# Reading a minibinder's interface with a DUF6894 protein

The starting design is a helical minibinder of 94 residues that lays its second helix across its target, a DUF6894 domain-containing protein from Microvirga. Every structure and binding outcome here is a computational prediction, with no experimental measurement behind it.

The target, possibly one domain of the full protein: MPWFYRHIRQGDQLIHDTDGIELTDLDADRADALEGIRDILAEAIKRGNDVPLDDAIVITNKAGRELMTIPFIEALPPRLRGAA

The starting binder: MSEEERKKAALQKLFREIMKLFRELLAEGVKEGEISPKEAYRLHRQFRIYLTRSMTGPVPVIRAFKEKVRRASVEAIPSLVEEAGELAEAIRKQ

The two are predicted to dock like this:
């Protein structure tokens, strides 16, 4: 099974995930990464903190090739993404 | 090697060491029956993403957090996850 790395883009900075996770495929990794983002957003809401919607997860393979970018805002239901 | 490159290398090493320690705690918690495999997976996911978000912070702060994880017992797993989240938020506000 392939390994996926979920780096975090924060402004102009990319914060590397050196731990990774082994999942069946990219679709499975995307679904799991979205759940992780929802955990972050939910905790920020519970604490009354700023919700980091401008951040993103950048998924790469082990060699570092970018496979996908998931903006945190995409983890929200459509009605919560503003004036859609 | 520049100061920025030394800081980044130190943080990457700390990240790997902290994640190894935390995985060992989760494995112990599952073996002891204190947490389910499903809960261990969820806690691992939360901890990893919070710790990743912390990796722009000061090396001494991250090293102090490593020592806290090293000394922790299984009972501390939920509080370590919460502390990782608080650490990430504190660093983000800097």

Along binder helix 2, Y41, R45 and R48 meet acidic target residues, while I49, Y50, T52 and R53 cover a patch formed by the target's I8, I15 and I40. Helix 1 rests against the target loop carrying T18 and D19, and helix 4 reaches the loop around D50.

Each round mutates the parent sequence, meaning the best design so far, and is judged against it. Mutations carry forward only when the variant ranks higher.

## Helix 2 and its flanks

Round 1. If R16Q+T52N were adopted, would it be worth keeping for binding?

Result: No, predicted binding declines sharply. In the parent, binder R16 touches target T18, and binder T52 sits against the target's strand residues I8 and I15. The variant cannot be placed reliably on the target, and neither mutation can be blamed alone.

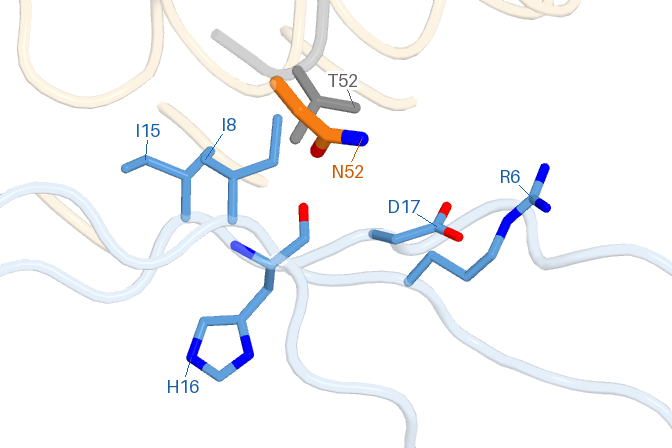
T52N near target I8, I15 and D17, with the old side chain in gray, the new one in orange and target residues in blue. In every panel, a dashed line is a polar contact in that particular model; a bond that most other predictions lack is treated as absent in the text.

Round 2. Does R48L retain, exceed or fall short of the parent's binding?

Result: It is predicted to fall far short. Binder R48 forms a salt bridge with target D17, despite lying near the target's positive R6. With leucine, no dependable binding arrangement emerges, suggesting that the bridge is worth more than relief from that repulsion.

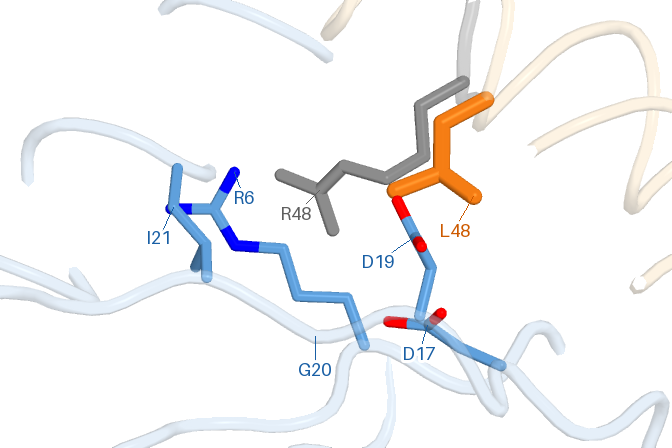
R48L beside target R6, D17 and G20.

Round 3. How does Y41V change affinity for the target?

Result: It probably lowers it greatly, according to the prediction. Binder Y41 leans on target I21 and D32 and hydrogen-bonds to the latter. Valine has neither the reach nor the hydroxyl, which may be why the variant finds no convincing docked position.

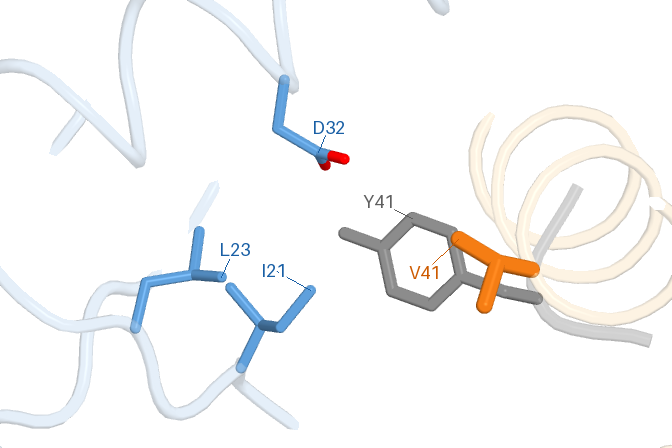
Y41V with target I21, L23 and D32.

Round 4. We need a binder at least as good as the parent sequence. Does R53M clear that bar?

Result: Yes, its computed binding far surpasses it, and R53M carries forward. Binder R53 lies against target I8 and I40 and pairs with D55, whereas methionine keeps only the I8 contact. A plausible reading is that holding a charge among isoleucines costs more than the salt bridge repays.

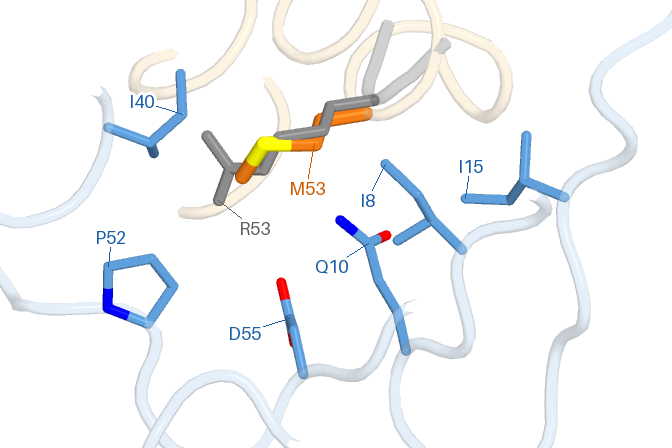
R53M among target I8, I40 and D55.

Round 5. What's the binding outcome of Q46M+R92K?

Result: A predicted improvement, so both mutations join the parent. Binder M46 keeps glutamine's contact with target D39 and adds the nonpolar I40. On helix 4, K92 keeps a salt bridge to target D55 but gives up arginine's contacts with D50 and P52. The added hydrophobic contact may help, but the mutations' effects cannot be separated.

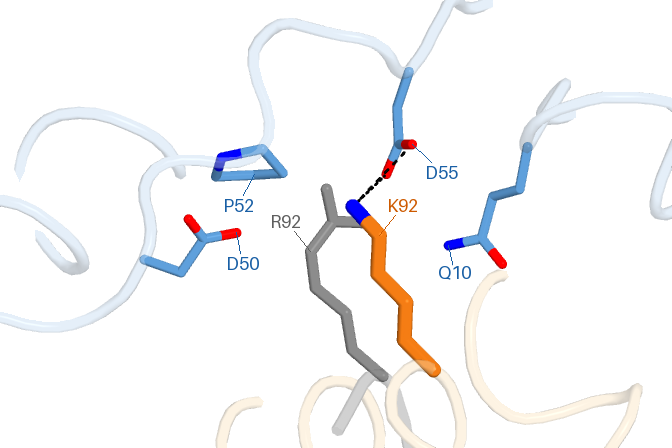
R92K near target Q10, D50, P52 and D55.

Round 6. Could M53W cost the binder some of its grip?

Result: Yes, the modelled grip loosens. Where methionine touches target I8, tryptophan also reaches I40, P52 and F72 and hydrogen-bonds to D55. More contact does not guarantee a better fit, and the rigid ring may be too bulky here.

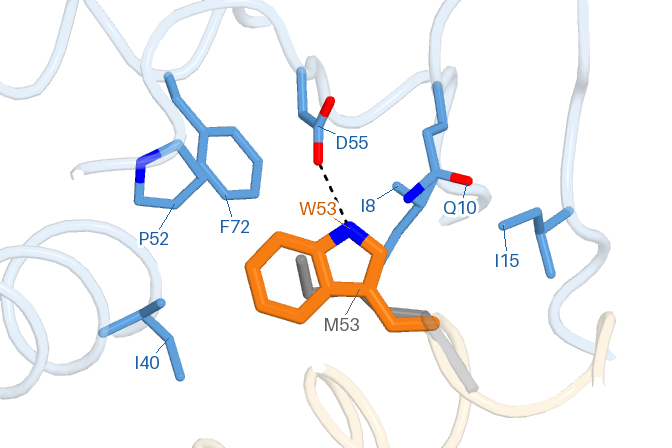
M53W amid target I8, I40, P52, D55 and F72.

## Facing the target's helix

Round 7. Would E86Q be worth keeping for binding purposes?

Result: Not especially; predicted binding barely changes, and the parent keeps E86. This helix 4 glutamate forms a salt bridge with target R47, while glutamine makes no lasting contact. The bridge seems to contribute little, as is common when water competes for surface charges.

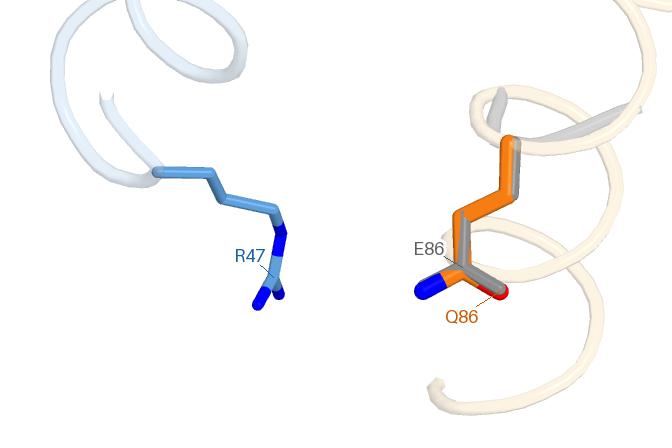
E86Q opposite target R47.

Round 8. Does R45L+E82Q match, exceed or fall short of the parent's binding?

Result: It falls far short in the prediction. Binder R45 bridges to the target's D32, E35 and D39, whereas leucine meets R6 and A33 as the binder shifts position. Binder Q82 only grazes target R47, formerly a salt-bridge partner, and binder Y41 and R48 lose their bonds to D32 and D17. Losing the arginine is a likely cause, though this pair does not isolate it.

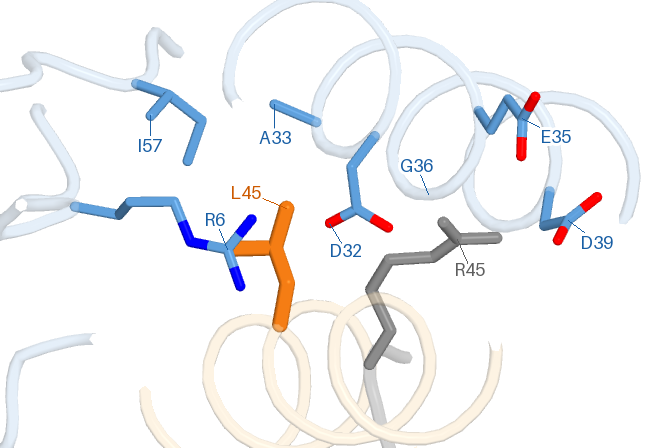
R45L with target R6, D32, A33, E35 and D39.

Round 9. What does M46F do to affinity?

Result: It is expected to lower it. Phenylalanine keeps methionine's contacts with target D39 and I40 and adds E43, while binder E89 loses touch with target N49. A stiff ring may suit this acidic surface less well, but the contacts offer no clear explanation.

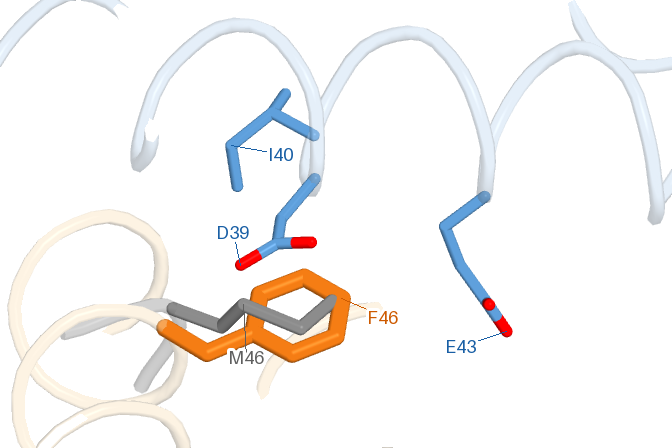
M46F alongside target D39, I40 and E43.

Round 10. Is the R45G variant at least as good as the parent sequence?

Result: No, its predicted binding falls short. Glycine abandons the salt bridges to target D32, E35 and D39, and new contacts from binder I49 to target I37 and I57 evidently do not compensate. This single mutation supports a role for the arginine, although glycine may also destabilize helix 2.

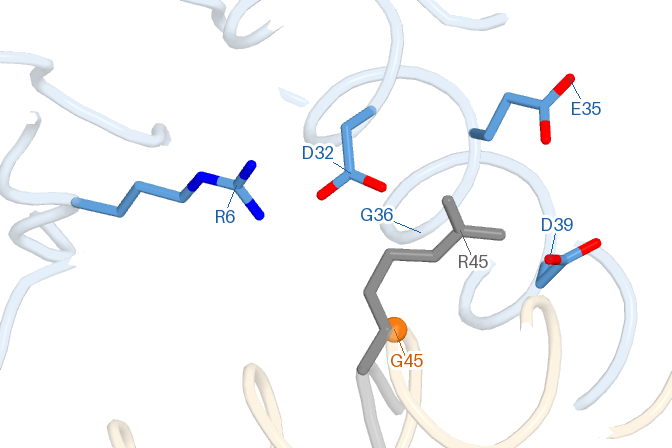
R45G facing target D32, E35, G36 and D39.

## Around the target's strands and acidic patches

Round 11. What happens to binding with T52Q?

Result: A computed improvement, and T52Q enters the parent. Threonine rests against target I8 and I15. Glutamine lies against I8 and D17 and hydrogen-bonds to the target backbone at R6 and I15, so its longer reach and amide tip probably explain the gain. Elsewhere, binder R16 replaces R23 as the salt-bridge partner of target D19.

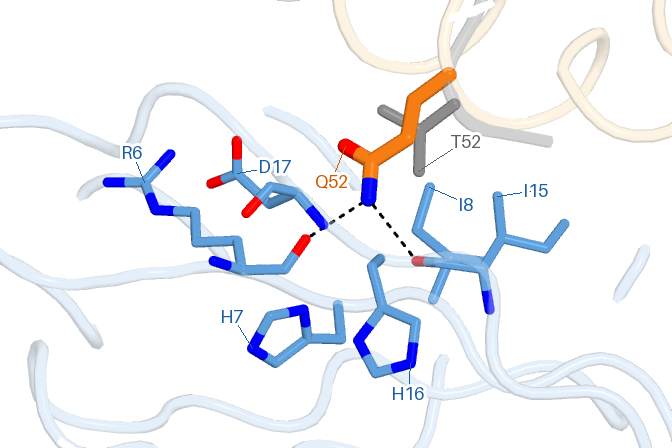
T52Q beside target R6, I8, I15 and D17.

Round 12. Could Y41R weaken the binder's hold?

Result: Yes, the predicted hold weakens. Tyrosine touches and hydrogen-bonds to target D32, while arginine settles on no partner, and binder R45 loses its bridge to target E35. Placing a positive charge near an aspartate does not ensure that they pair.

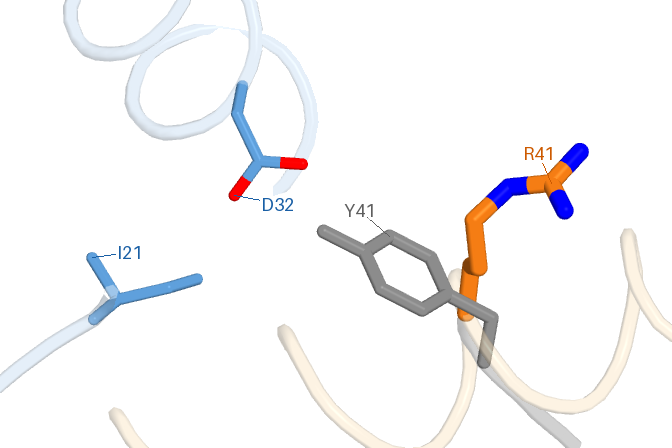
Y41R near target I21 and D32.

Round 13. If A27E were adopted, would binding benefit?

Result: Not especially; computed binding stays about the same, and A27 remains. Neither alanine nor glutamate at this helix 1 position makes sustained contact with the target, which fits the neutral outcome.

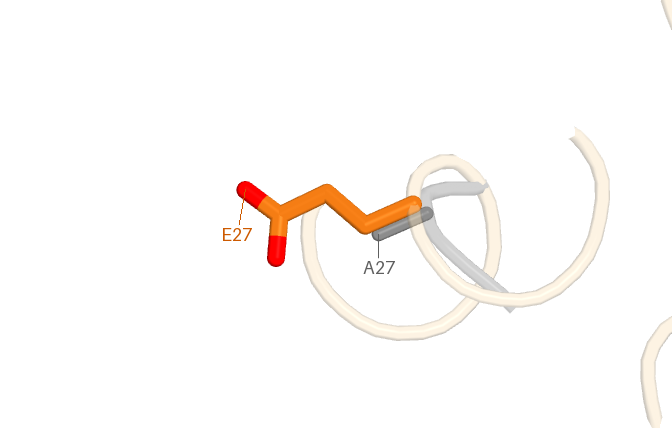
A27E, with no target residue close enough to be drawn.

Round 14. Does R45E retain, exceed or fall short of the parent's binding?

Result: Its modelled binding falls far short. The bridges to target D32, E35 and D39 disappear, and glutamate sits near the like-charged D32, though it does pair with target R6. Binder R48 and R16 also lose their bridges to target D17 and D19. Reversing this charge appears to disturb the wider polar network.

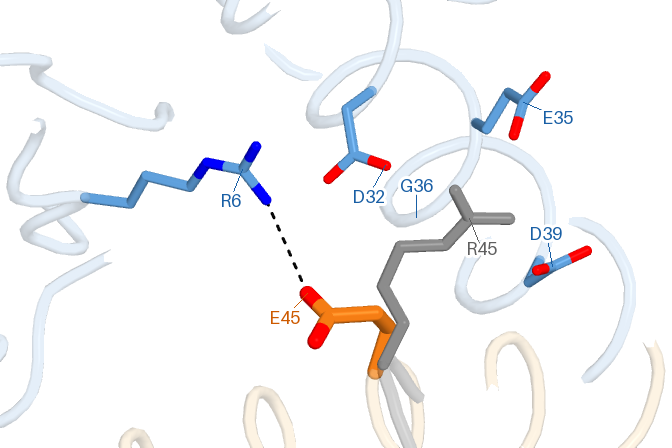
R45E among target R6, D32, E35 and D39.

## The binder's loop and neighboring helices

Round 15. How does M55Y change affinity?

Result: The prediction is that it lowers it. Binder M55, in the loop after helix 2, only brushes target I15. Tyrosine makes fuller contact there, but binder Q12 and R16 lose their contacts with target T18 and D19. The local gain may come at the expense of helix 1's fit.

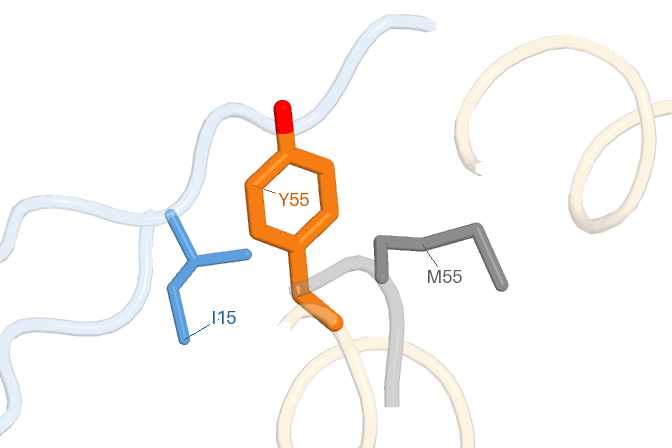
M55Y next to target I15.

Round 16. With the parent sequence as the bar, does R48A+K92R clear it?

Result: No, it is predicted to fall short. Alanine loses binder R48's salt bridge to target D17 and its hydrogen bond to the G20 backbone. Binder R92 keeps target D55 and trades Q10 for D50 and P52. Round 2 makes the loss of R48 a reasonable suspect, but K92R may contribute too.

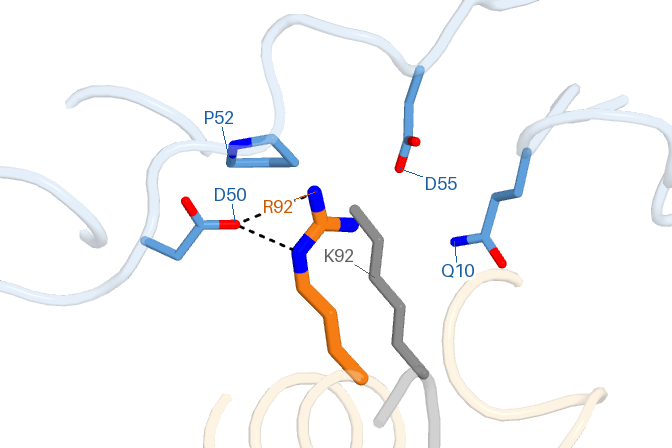
K92R with target Q10, D50, P52 and D55.

Round 17. What's the binding outcome of M55W?

Result: A large predicted reduction. Tryptophan presses against target I15, which methionine hardly reaches, while binder Q12, R16 and M53 lose close contact with target T18, D19 and F72, respectively. Taken with M55Y, this suggests that bigger rings here increasingly disturb how the binder sits.

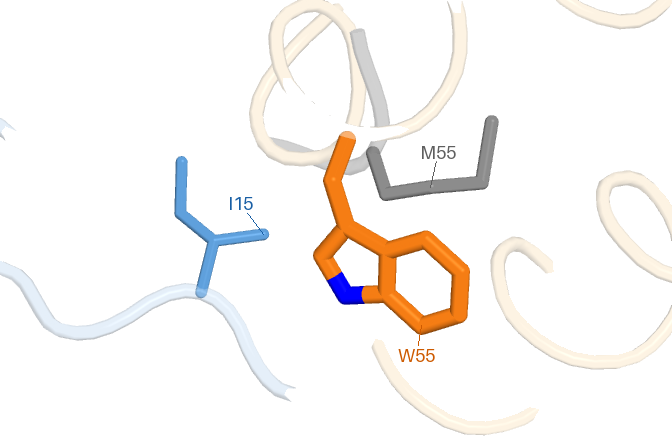
M55W next to target I15.

Round 18. Could Q52Y cost the binder some grip?

Result: Yes, the computed grip loosens greatly. Tyrosine still touches target I8 and D17 and even hydrogen-bonds to D17, but glutamine's bonds to the R6 and I15 backbone are gone. So are the salt bridges from binder R16 and R42 to target D19 and D39. A bulky phenol seems a poor substitute for the amide.

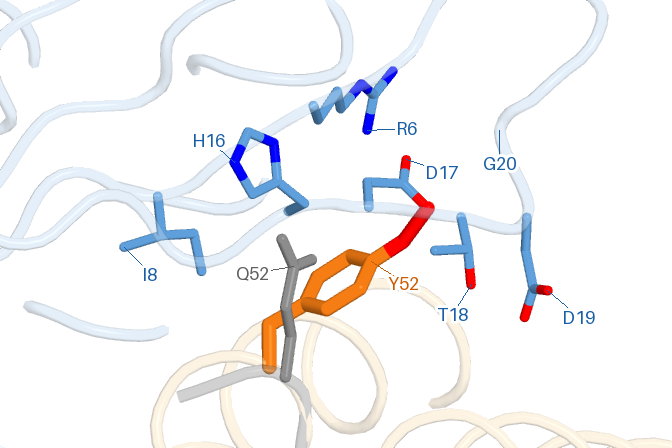
Q52Y near target R6, I8, D17 and D19.

Round 19. If K92M were adopted, would it be worth keeping?

Result: No, predicted binding declines. Binder K92 touches target Q10 and forms a salt bridge with D55, while methionine merely skims D50 and P52. Because the side chains are similar in size, the missing charge is a likely cause, though helix 1's contacts also rearrange.

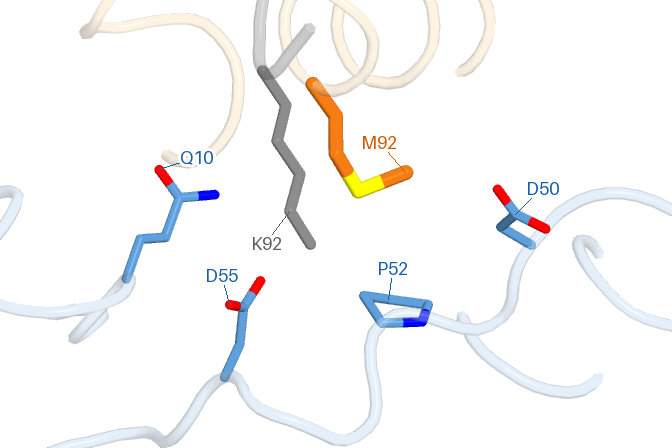
K92M beside target Q10, D50, P52 and D55.

## The whole interface

The best design of the series carries Q46M+T52Q+R53M+R92K. Its predicted binding is far better than the starting design's, and its interface is modelled with confidence.

Its sequence: MSEEERKKAALQKLFREIMKLFRELLAEGVKEGEISPKEAYRLHRMFRIYLQMSMTGPVPVIRAFKEKVRRASVEAIPSLVEEAGELAEAIKKQ

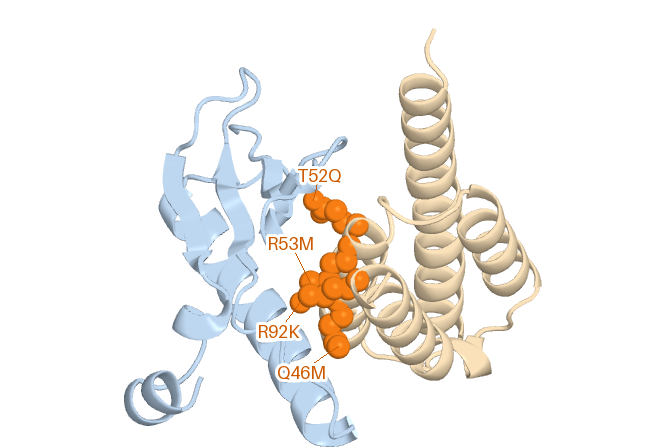
The whole final complex, with the target in pale blue, the binder in pale orange and the side chains that differ from the start as orange spheres.

## What this target wants from a binder

The predictions favor a helix that brings positive charge to the target's acidic residues and nonpolar side chains to its isoleucines. On the charged side, they favor arginine at binder position 45, facing target D32, E35 and D39, and at 48, facing D17. Tyrosine at 41 adds a hydrogen bond to target D32 and outperforms both valine and arginine.

On the nonpolar side, methionine at binder position 53 suits target I8 better than either arginine or tryptophan. Binder I49 and Y50 cover target I40, although neither is varied here. At 52, the preferred residue is glutamine, whose amide reaches the backbone of the target's strands. Methionine at 46 and lysine at 92, the latter paired with target D55, arrive together and share their credit, but each beats a single replacement: phenylalanine at 46 and methionine at 92.

The predictions argue against removing or reversing the charge at binder position 45, removing it at 48, and placing aromatic rings at 46, 52, 53 or 55. Positions 27 and 86 tolerate the mutations tried. Several of those rings add contacts and still lower predicted binding, so a side chain is best judged by whether its size and chemistry fit the site while leaving the rest of the interface in place.